# Questions and answers on a nanobody for a GrlR family regulatory protein

Q: What surface does the binder cover?

A: It covers a patch of neighbouring strands and a nearby loop, where oily and aromatic side chains sit beside positively charged ones. The target is a GrlR family regulatory protein from Salmonella enterica, and the binder is a nanobody. Every structure and outcome here is computed; nobody has measured binding.

Target sequence: MKDGIYTVVFKSNLQSVGEGIVVVNRGMIHGADIAFTIRGKITHPVMELDVHYYNQDIPSVLGMKEDYSLEMHCREREEGHYHFYGHVKGEPSLKLDAYAVYINSILK

Starting nanobody sequence: QVQLVESGGGLVQPGGRLRLSCAASGFTAIPLLNQWYRQSPGTERELVAAILNPFGFIDYGDSVKGRFTISRDNAKTTVYLEMNSLKPEDTATYYCSAGAGRREYWGRGTQVTVSS

Structure prediction before any mutation:
């Protein structure tokens, strides 16, 4: 996954949808939306992403009330287009799909 | 009062083609995500195709890639699924969905039957 700024659309199996921005830099992913931040290392075949729920006024797409981790797989569908899929760590019935699109480079 | 209504299903012979339509009404903004799913009796619902607005990311289920095409009209009120080279295993109820306003909405489905 190349370094850059990505727009993300994500959905849960609880029929909730959201959007956010992530930055990939040297194998690290950082991102946020209007309710959460996300941080982790990009690893294969699965990565662990830490989610911090900073705005409790916005309902979680996964129904979570506190911080959690995601276990996510990633596949490239075409250049700059990635599909992430997985679940909440320890809660395999809480599933998330995310679609990431490369939109800009990062400054050096 | 959001509604999604599928149409264009029917009976078709193997190797045939169909075009499904998903008409959307009641949305206040363009959906972020439009998808087609299908389900046969006794199976779980399966992703067929997805399209992200406005960035044009398109994804397909492995079993339909190269045969099916998702698209939307310029007014973004109708999403299509062009189905070519249809096989008996494509027989299912096809559902459209839309992600907007932090919610996912679903249509009632349209039946596609591929049989000799």
């Amino acid at each position: 996954m190349k370094d850059g700024i990505y727009t993300v659309v994500f959905k849960s199996n609880l029929q909730s949808v959201g959007e956010g921005i992530v930055v990939v830099n040297r194998g690290m992913i950082h991102g946020a939306d209007i309710a959460f931040t996300i941080r982790g290392k990009i690893t294969h075949p699965v990565m662990e992403l830490d989610v911090h729920y900073y705005n409790q006024d916005i309902p979680s797409v996964l129904g979570m009330k506190e911080d959690y981790s995601l276990e996510m797989h990633c596949r490239e569908r075409e250049e700059g287009h990635y599909h992430f899929y997985g679940h909440v760590k320890g809660e395999p019935s809480l599933k998330l799909d995310a679609y990431a699109v490369y939109i800009n480079s990062i400054l050096k | 009062q959001v509604q999604l209504v599928e149409s264009g299903g029917g009976l078709v012979q193997p190797g045939g083609r169909l075009r499904l339509s998903c008409a959307a009404s009641g949305f206040t903004a363009i959906p972020l995500l439009n998808q087609w799913y299908r389900q046969s009796p006794g199976t779980e619902r399966e992703l067929v195709a997805a399209i992200l607005n406005p960035f044009g990311f398109i994804d397909y289920g492995d079993s339909v890639k190269g045969r099916f095409t998702i698209s939307r009209d310029n007014a973004k009120t109708t999403v299509y699924l062009e189905m070519n080279s249809l096989k008996p295993e494509d027989t299912a109820t096809y559902y459209c969905s839309a992600g907007a306003g932090r919610r996912e909405y679903w249509g009632r489905g349209t039946q596609v039957t591929v049989s000799s």

Q: How does the starting nanobody meet this surface?

A: In the model, CDR1 lays Leu32 and Leu33 over the target's Val9, Lys11, Glu19 and Tyr99. CDR2 places Phe55 and Phe57 along the strands around the target's Val101, while Asp59 pairs with its Arg75 and Arg77. In CDR3, Arg102 and Glu104 bond with the stretch from Gln15 to Val17, and Glu104 also pairs with Lys11. Each design below edits the working design, which is the best so far.

## D59R

Q: Asp59, in CDR2, forms salt bridges with the target's Arg75 and Arg77. With D59R as the only edit, is the variant a gain or a loss for predicted binding?

A: Seemingly a loss, so the working design stays as it is. The model finds no reliable placement for Arg59. The likely reason is charge: a positive side chain now faces two positive arginines.

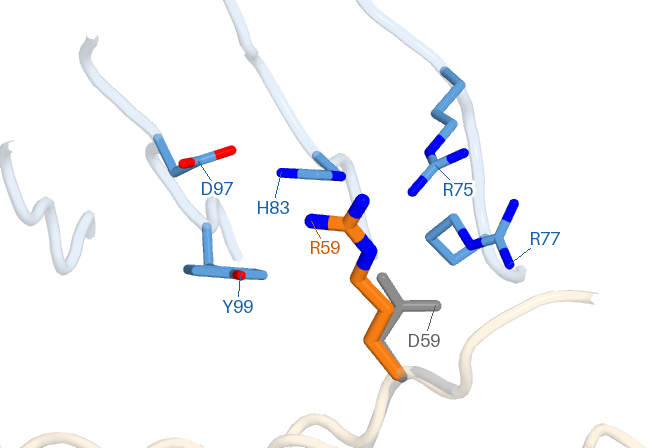
D59R, laid onto the earlier design's pose, with the old side chain in gray, the new one in orange and the target's residues, including Arg75 and Arg77, in blue. Dashes in these pictures mark polar contacts in a single prediction; some don't hold up in repeat predictions, and the text doesn't count them.

## D59E, R102V and E104S

Q: Asp59 pairs with the target's arginines. In CDR3, the Arg102 side chain hydrogen-bonds to the backbone of the target's Pro59, and Glu104 forms a salt bridge with Lys11. Should D59E, R102V and E104S go into the affinity-maturation round?

A: No; together they are predicted to undermine binding, and none is kept. No dependable pose emerges. Valine cannot make arginine's side-chain hydrogen bond and serine carries no charge, which may explain the loss, though the edits cannot be separated.

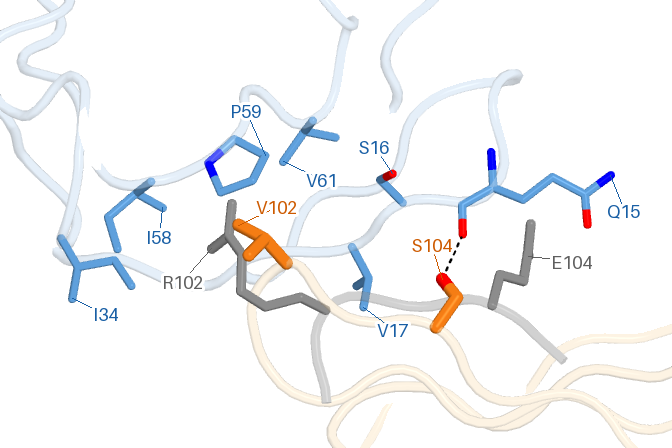
R102V and E104S beside the target's Gln15, Val17 and Pro59.

## L33M, F57Y and D59N

Q: Leu33 rests on the target's Lys11 and Tyr99, Phe57 spans Arg77, His81, Tyr82, Tyr99 and Val101, and Asp59 holds the arginines. Do L33M, F57Y and D59N strengthen the predicted binding?

A: No, binding is predicted to get weaker, and the working design is unchanged. The new side chains have no trustworthy positions. Asparagine is similar in size to aspartate but lacks its negative charge, a plausible cost beside arginines, yet the other two edits may share the blame.

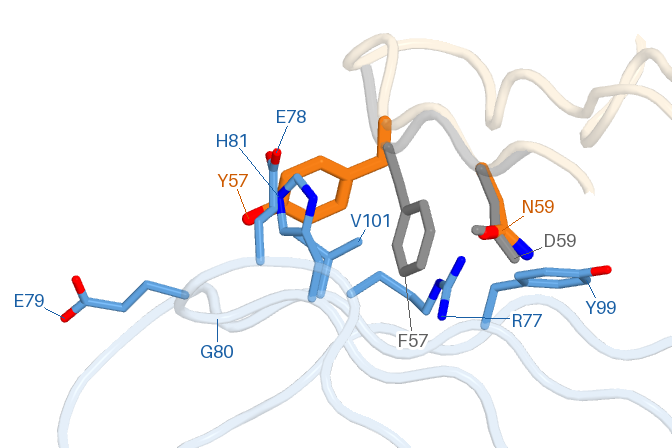
F57Y and D59N, laid onto the earlier design's pose, near the target's Arg77, His81, Tyr99 and Val101.

## L32I, L33W and R103W

Q: Leu32 sits against the target's Val9 and Glu19, and Leu33 against Lys11 and Tyr99. Arg103, in CDR3, only grazes Gln15 and Val17. Would a variant with L32I, L33W and R103W be a stronger or a weaker candidate?

A: Weaker, the prediction suggests, so these edits are dropped. The modelled interface is too uncertain to read contacts from. Two bulky tryptophans may be hard to fit here, but the design does not show which edit matters.

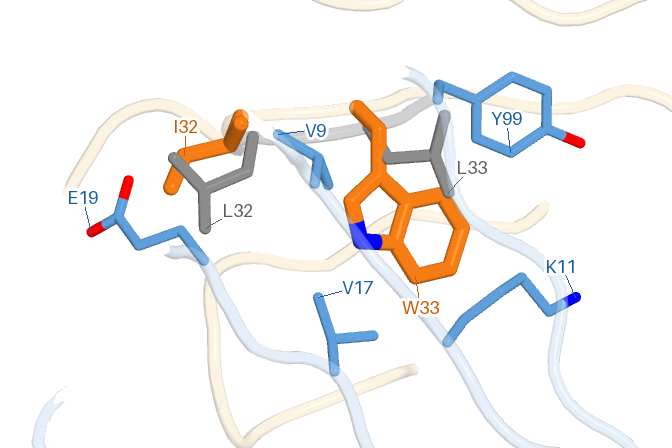
L32I and L33W, laid onto the earlier design's pose, near the target's Val9, Lys11, Glu19 and Tyr99.

## L32I, A50G and E104H

Q: Leu32 again covers the target's Val9 and Glu19, Ala50 has a marginal contact with Tyr99, and Glu104 pairs with Lys11 and lies against Gln15. Is the variant with L32I, A50G and E104H a gain or a loss?

A: A loss, by prediction, and the working design stands. Again the pose is unreliable. Histidine lacks glutamate's negative charge, so a lost pairing with Lys11 is one possible reason among three edits.

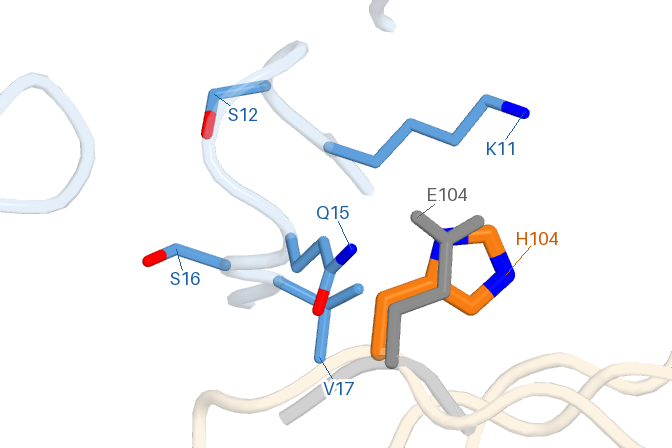
E104H beside the target's Lys11, Gln15 and Val17.

## G99N

Q: Gly99, in CDR3, has no side chain to offer and only brushes the target's Val17. Should G99N, alone, go into the affinity-maturation round?

A: Yes; it is predicted to boost binding, and the working design now carries G99N. Asn99 makes a fuller contact with Val17, probably because it has a side chain to fill space that glycine leaves open.

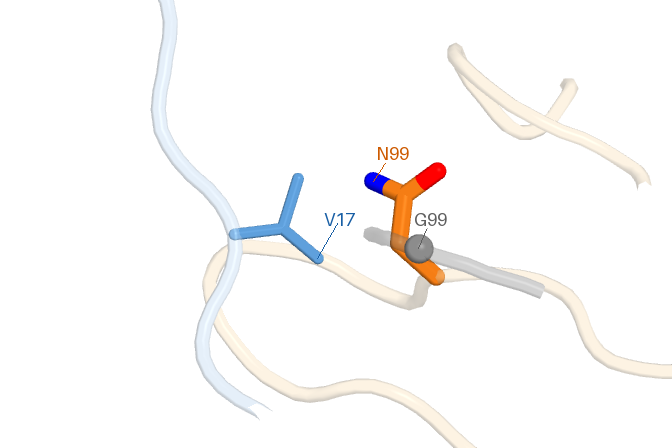
G99N beside the target's Val17.

## N53K, F57M and N99G

Q: Asn53 has no lasting contact with the target, Phe57 covers Arg77, His81, Tyr82, Tyr99 and Val101, and Asn99 covers Val17. Do N53K, F57M and N99G strengthen the predicted binding?

A: No, it is expected to weaken, and G99N remains in place. Met57 loses Tyr82, Gly99 slips back to a marginal touch on Val17, and Leu33 loses Tyr99. Lys53 still reaches nothing steadily. The thinner contact fits the loss, without assigning it to one edit.

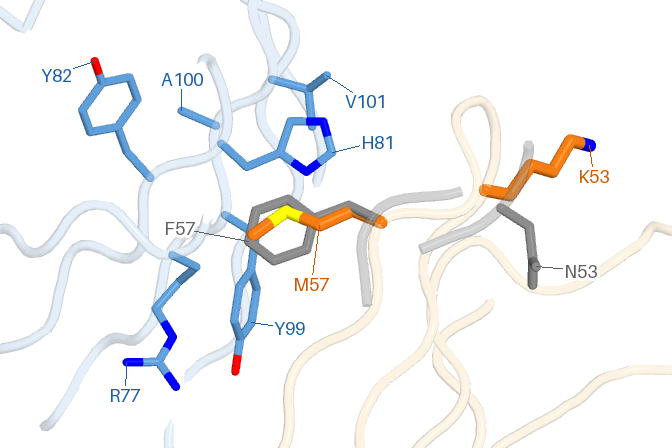
F57M and N53K near the target's Arg77, His81, Tyr82, Tyr99 and Val101.

## L33I, N34T and N99A

Q: Leu33 touches the target's Lys11 and Tyr99, Asn34 makes no steady contact, and Asn99 covers Val17. Would L33I, N34T and N99A give a stronger or a weaker candidate?

A: Much weaker, according to the prediction, so none is carried forward. No confident arrangement remains. Alanine is smaller than asparagine and may cover Val17 less well, but that alone hardly explains so large a drop.

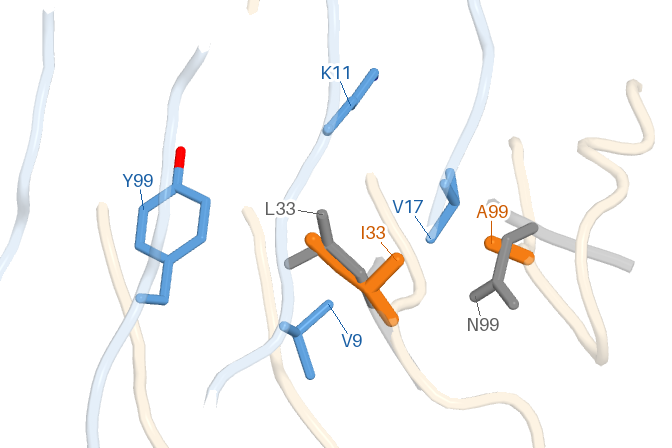
L33I and N99A near the target's Val9, Lys11, Val17 and Tyr99.

## A29S, P54R and F57Y

Q: Ala29 and Pro54 have no steady target contact, while Phe57 covers Arg77, His81, Tyr82, Tyr99 and Val101. Is the variant with A29S, P54R and F57Y a gain or a loss?

A: A predicted gain; all three edits join G99N in the working design. Tyr57 keeps its partners except Arg77, and Ser29 and Arg54 still show no lasting contact. These contacts do not explain the improvement, and the edits share the credit.

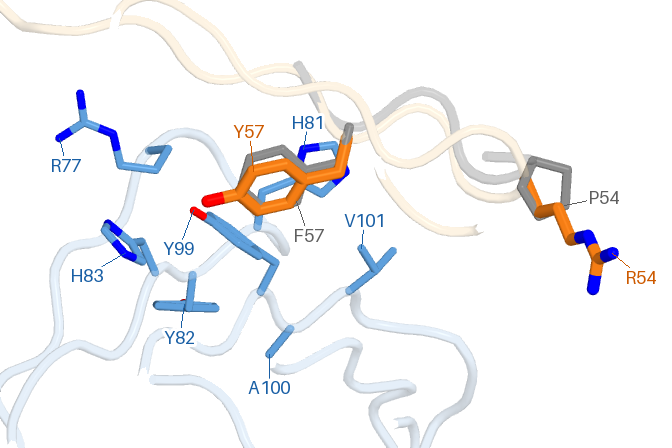
F57Y and P54R near the target's Arg77, His81, Tyr82, Tyr99 and Val101.

## I58T

Q: Ile58, in CDR2, makes no steady contact with the target. Should I58T, alone, go into the affinity-maturation round?

A: No; it is predicted to undermine binding severely, and Ile58 stays. The model loses its confident pose. Threonine is more polar than isoleucine, but with no direct contact to compare, the cause remains open.

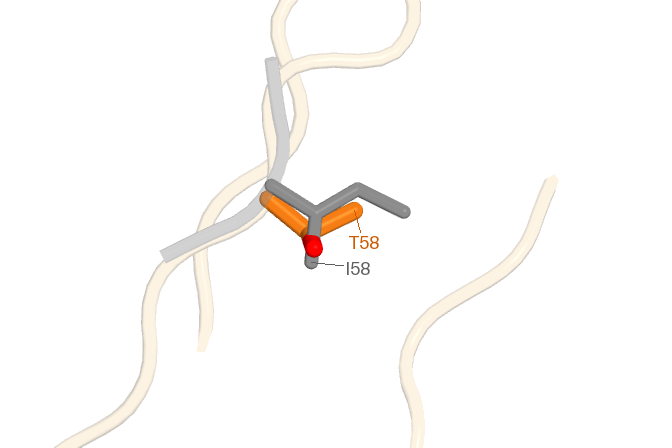
I58T, with no target residue close enough to be drawn.

## L33I, N34T and S97A

Q: Leu33 rests on the target's Lys11 and Tyr99, while Asn34 and Ser97 have no steady contact. Do L33I, N34T and S97A strengthen the predicted binding?

A: Yes, it is predicted to strengthen, and all three edits enter the working design. Ile33 now meets Val9 and Tyr99, and Phe55 gains Ile103. More oily contact may help. L33I and N34T also appear in the failed design with N99A, so their effect depends on the company they keep.

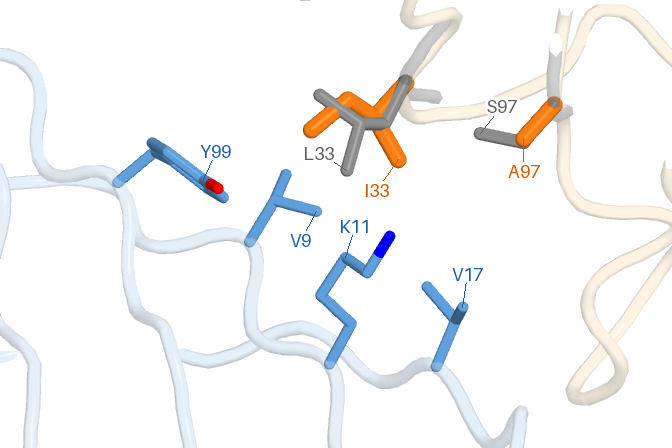
L33I and S97A near the target's Val9, Lys11, Val17 and Tyr99.

## L52I, Y57F and E104R

Q: Leu52 lies on the target's Val9 and Tyr99, Tyr57 on His81, Tyr99 and Val101, and Glu104 pairs with Lys11. Would L52I, Y57F and E104R give a stronger or a weaker candidate?

A: Far weaker, by prediction, so the working design is kept. Ile52 holds both partners and Phe57 regains Arg77 and Tyr82, but Arg104 sits near the like-charged Lys11, and Gln35 loses its hydrogen bonds to Lys11 and Tyr99. Charge repulsion is a likely contributor, though not an isolated one.

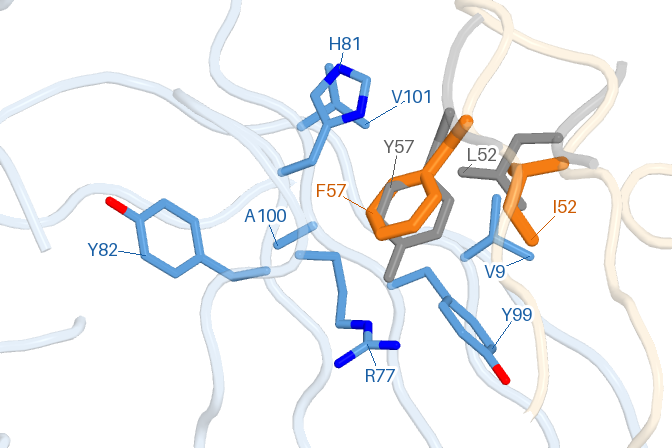
Y57F and L52I near the target's Val9, Arg77, His81, Tyr99 and Val101.

## L32Q, I33E and R102S

Q: Leu32 covers the target's Val9 and Glu19, Ile33 covers Val9 and Tyr99, and Arg102 bonds to the backbones of Val17 and Pro59. Is the variant with L32Q, I33E and R102S a gain or a loss?

A: Seemingly a heavy loss, and nothing is carried forward. No credible pose survives. Polar glutamine and charged glutamate probably suit the oily surface around Val9 poorly, but R102S may also contribute.

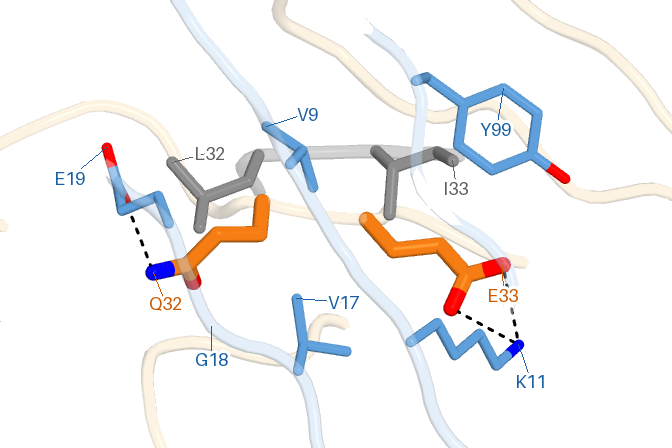
L32Q and I33E near the target's Val9, Lys11, Glu19 and Tyr99.

## L32V, I33M and F55W

Q: Leu32 covers the target's Val9 and Glu19, Ile33 covers Val9 and Tyr99, and Phe55 covers Thr7, Val101 and Ile103. Should L32V, I33M and F55W go into the affinity-maturation round?

A: No; they are predicted to undermine binding, so the working design holds. Val32 and Trp55 keep the old partners, and Met33 even adds Lys11. Leu52 loses Tyr99, but the contacts as a whole do not account for the result.

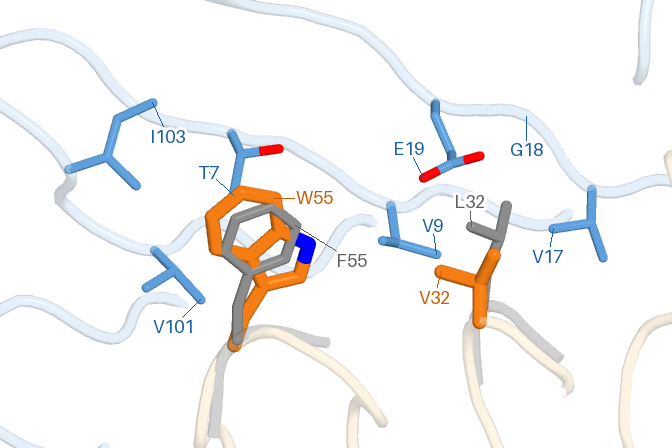
F55W and L32V near the target's Thr7, Val9, Glu19, Val101 and Ile103.

## N99G

Q: Asn99 covers the target's Val17. Does N99G, alone, strengthen the predicted binding?

A: No, binding is predicted to get weaker, and Asn99 stays. Gly99 barely reaches Val17, probably for want of a side chain. This is G99N in reverse, on a changed background, and the two results agree.

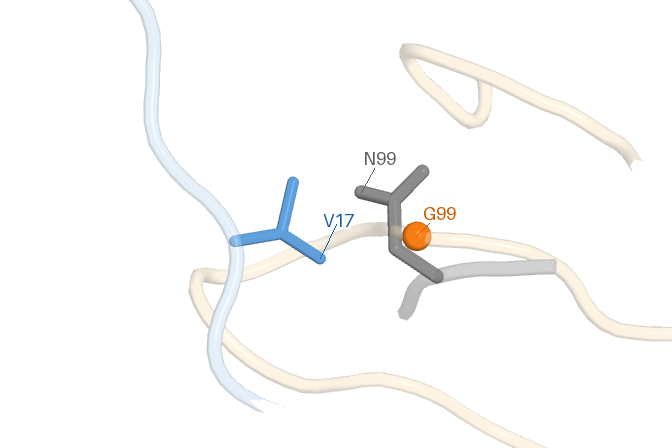
N99G beside the target's Val17.

## I33R, L52A and D59E

Q: Ile33 and Leu52 both cover the target's Val9 and Tyr99, and Asp59 forms a salt bridge with Arg77. Would I33R, L52A and D59E give a stronger or a weaker candidate?

A: Much weaker, the prediction says, and all three edits are left out. The pose is no longer dependable. A charged arginine and a small alanine probably cover the oily patch less well, while D59E keeps the negative charge; their shares stay unknown.

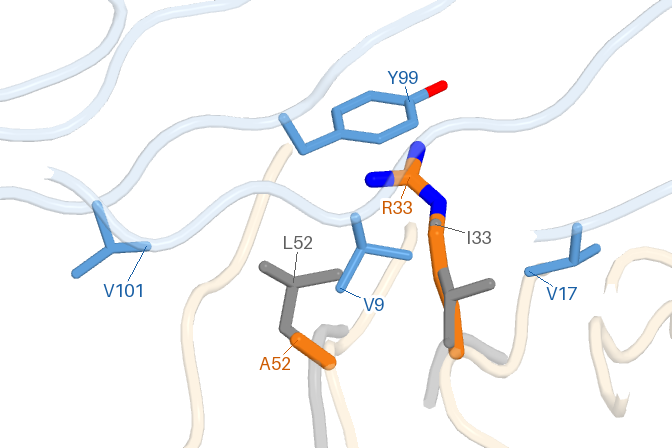
I33R and L52A, laid onto the earlier design's pose, near the target's Val9, Val17, Tyr99 and Val101.

## F55G

Q: Phe55 covers the target's Thr7, Val101 and Ile103. Is F55G, alone, a gain or a loss?

A: Seemingly neither; predicted binding is about the same, and the working design keeps Phe55. Gly55 gives up the aromatic contact, but its backbone hydrogen-bonds to His81, which may offset the loss.

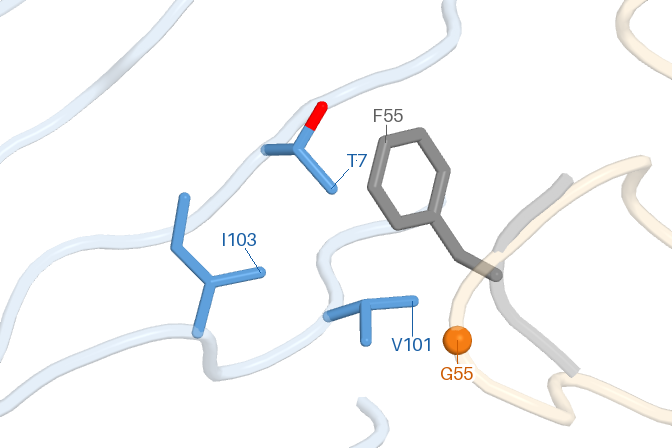
F55G near the target's Thr7, Val101 and Ile103.

## The final design

Q: Which design is best overall?

A: It is the working design with G99N, A29S, P54R, F57Y, L33I, N34T and S97A. It is predicted to be far better than the start, with moderate confidence in its interface. Arg54 now appears in a salt bridge with the target's Glu19, a contact not steady when P54R first enters.

Final nanobody sequence: QVQLVESGGGLVQPGGRLRLSCAASGFTSIPLITQWYRQSPGTERELVAAILNRFGYIDYGDSVKGRFTISRDNAKTTVYLEMNSLKPEDTATYYCAANAGRREYWGRGTQVTVSS

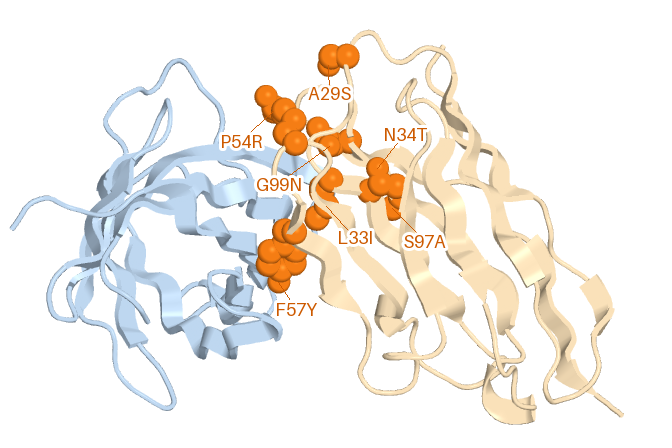
The whole final complex, with the target in pale blue, the binder in pale orange and the side chains that differ from the start as orange spheres.

## What this target wants from a binder

Q: Which positions carry the interface, and what does each need?

A: The predictions favor oily side chains at 32, 33 and 52, facing the target's Val9 and Tyr99. Leucine or isoleucine serves at 33; designs with methionine, tryptophan, glutamate or arginine there all do worse, though always alongside other edits. Position 57 favors an aromatic: tyrosine appears in both a losing and a winning set, so its own effect is unsettled.

Charge matters at the edges. Aspartate at 59 suits the target's Arg77, and reversing its charge is costly even as a lone edit. Glutamate at 104 suits Lys11; serine, histidine and arginine all appear in losing sets. Arginine at 102 is also best kept, with the same caution about grouped edits.

Asparagine at 99 has the clearest support, since single edits in both directions favor it over glycine for covering Val17. Position 55 is more forgiving, as glycine matches phenylalanine.

Q: What is best avoided?

A: The predictions disfavor positive charge facing Lys11 or the arginines, and sets that put polar or charged groups against the oily patch. They also warn against treating a residue without contacts as free to change: I58T alone is predicted to be very damaging.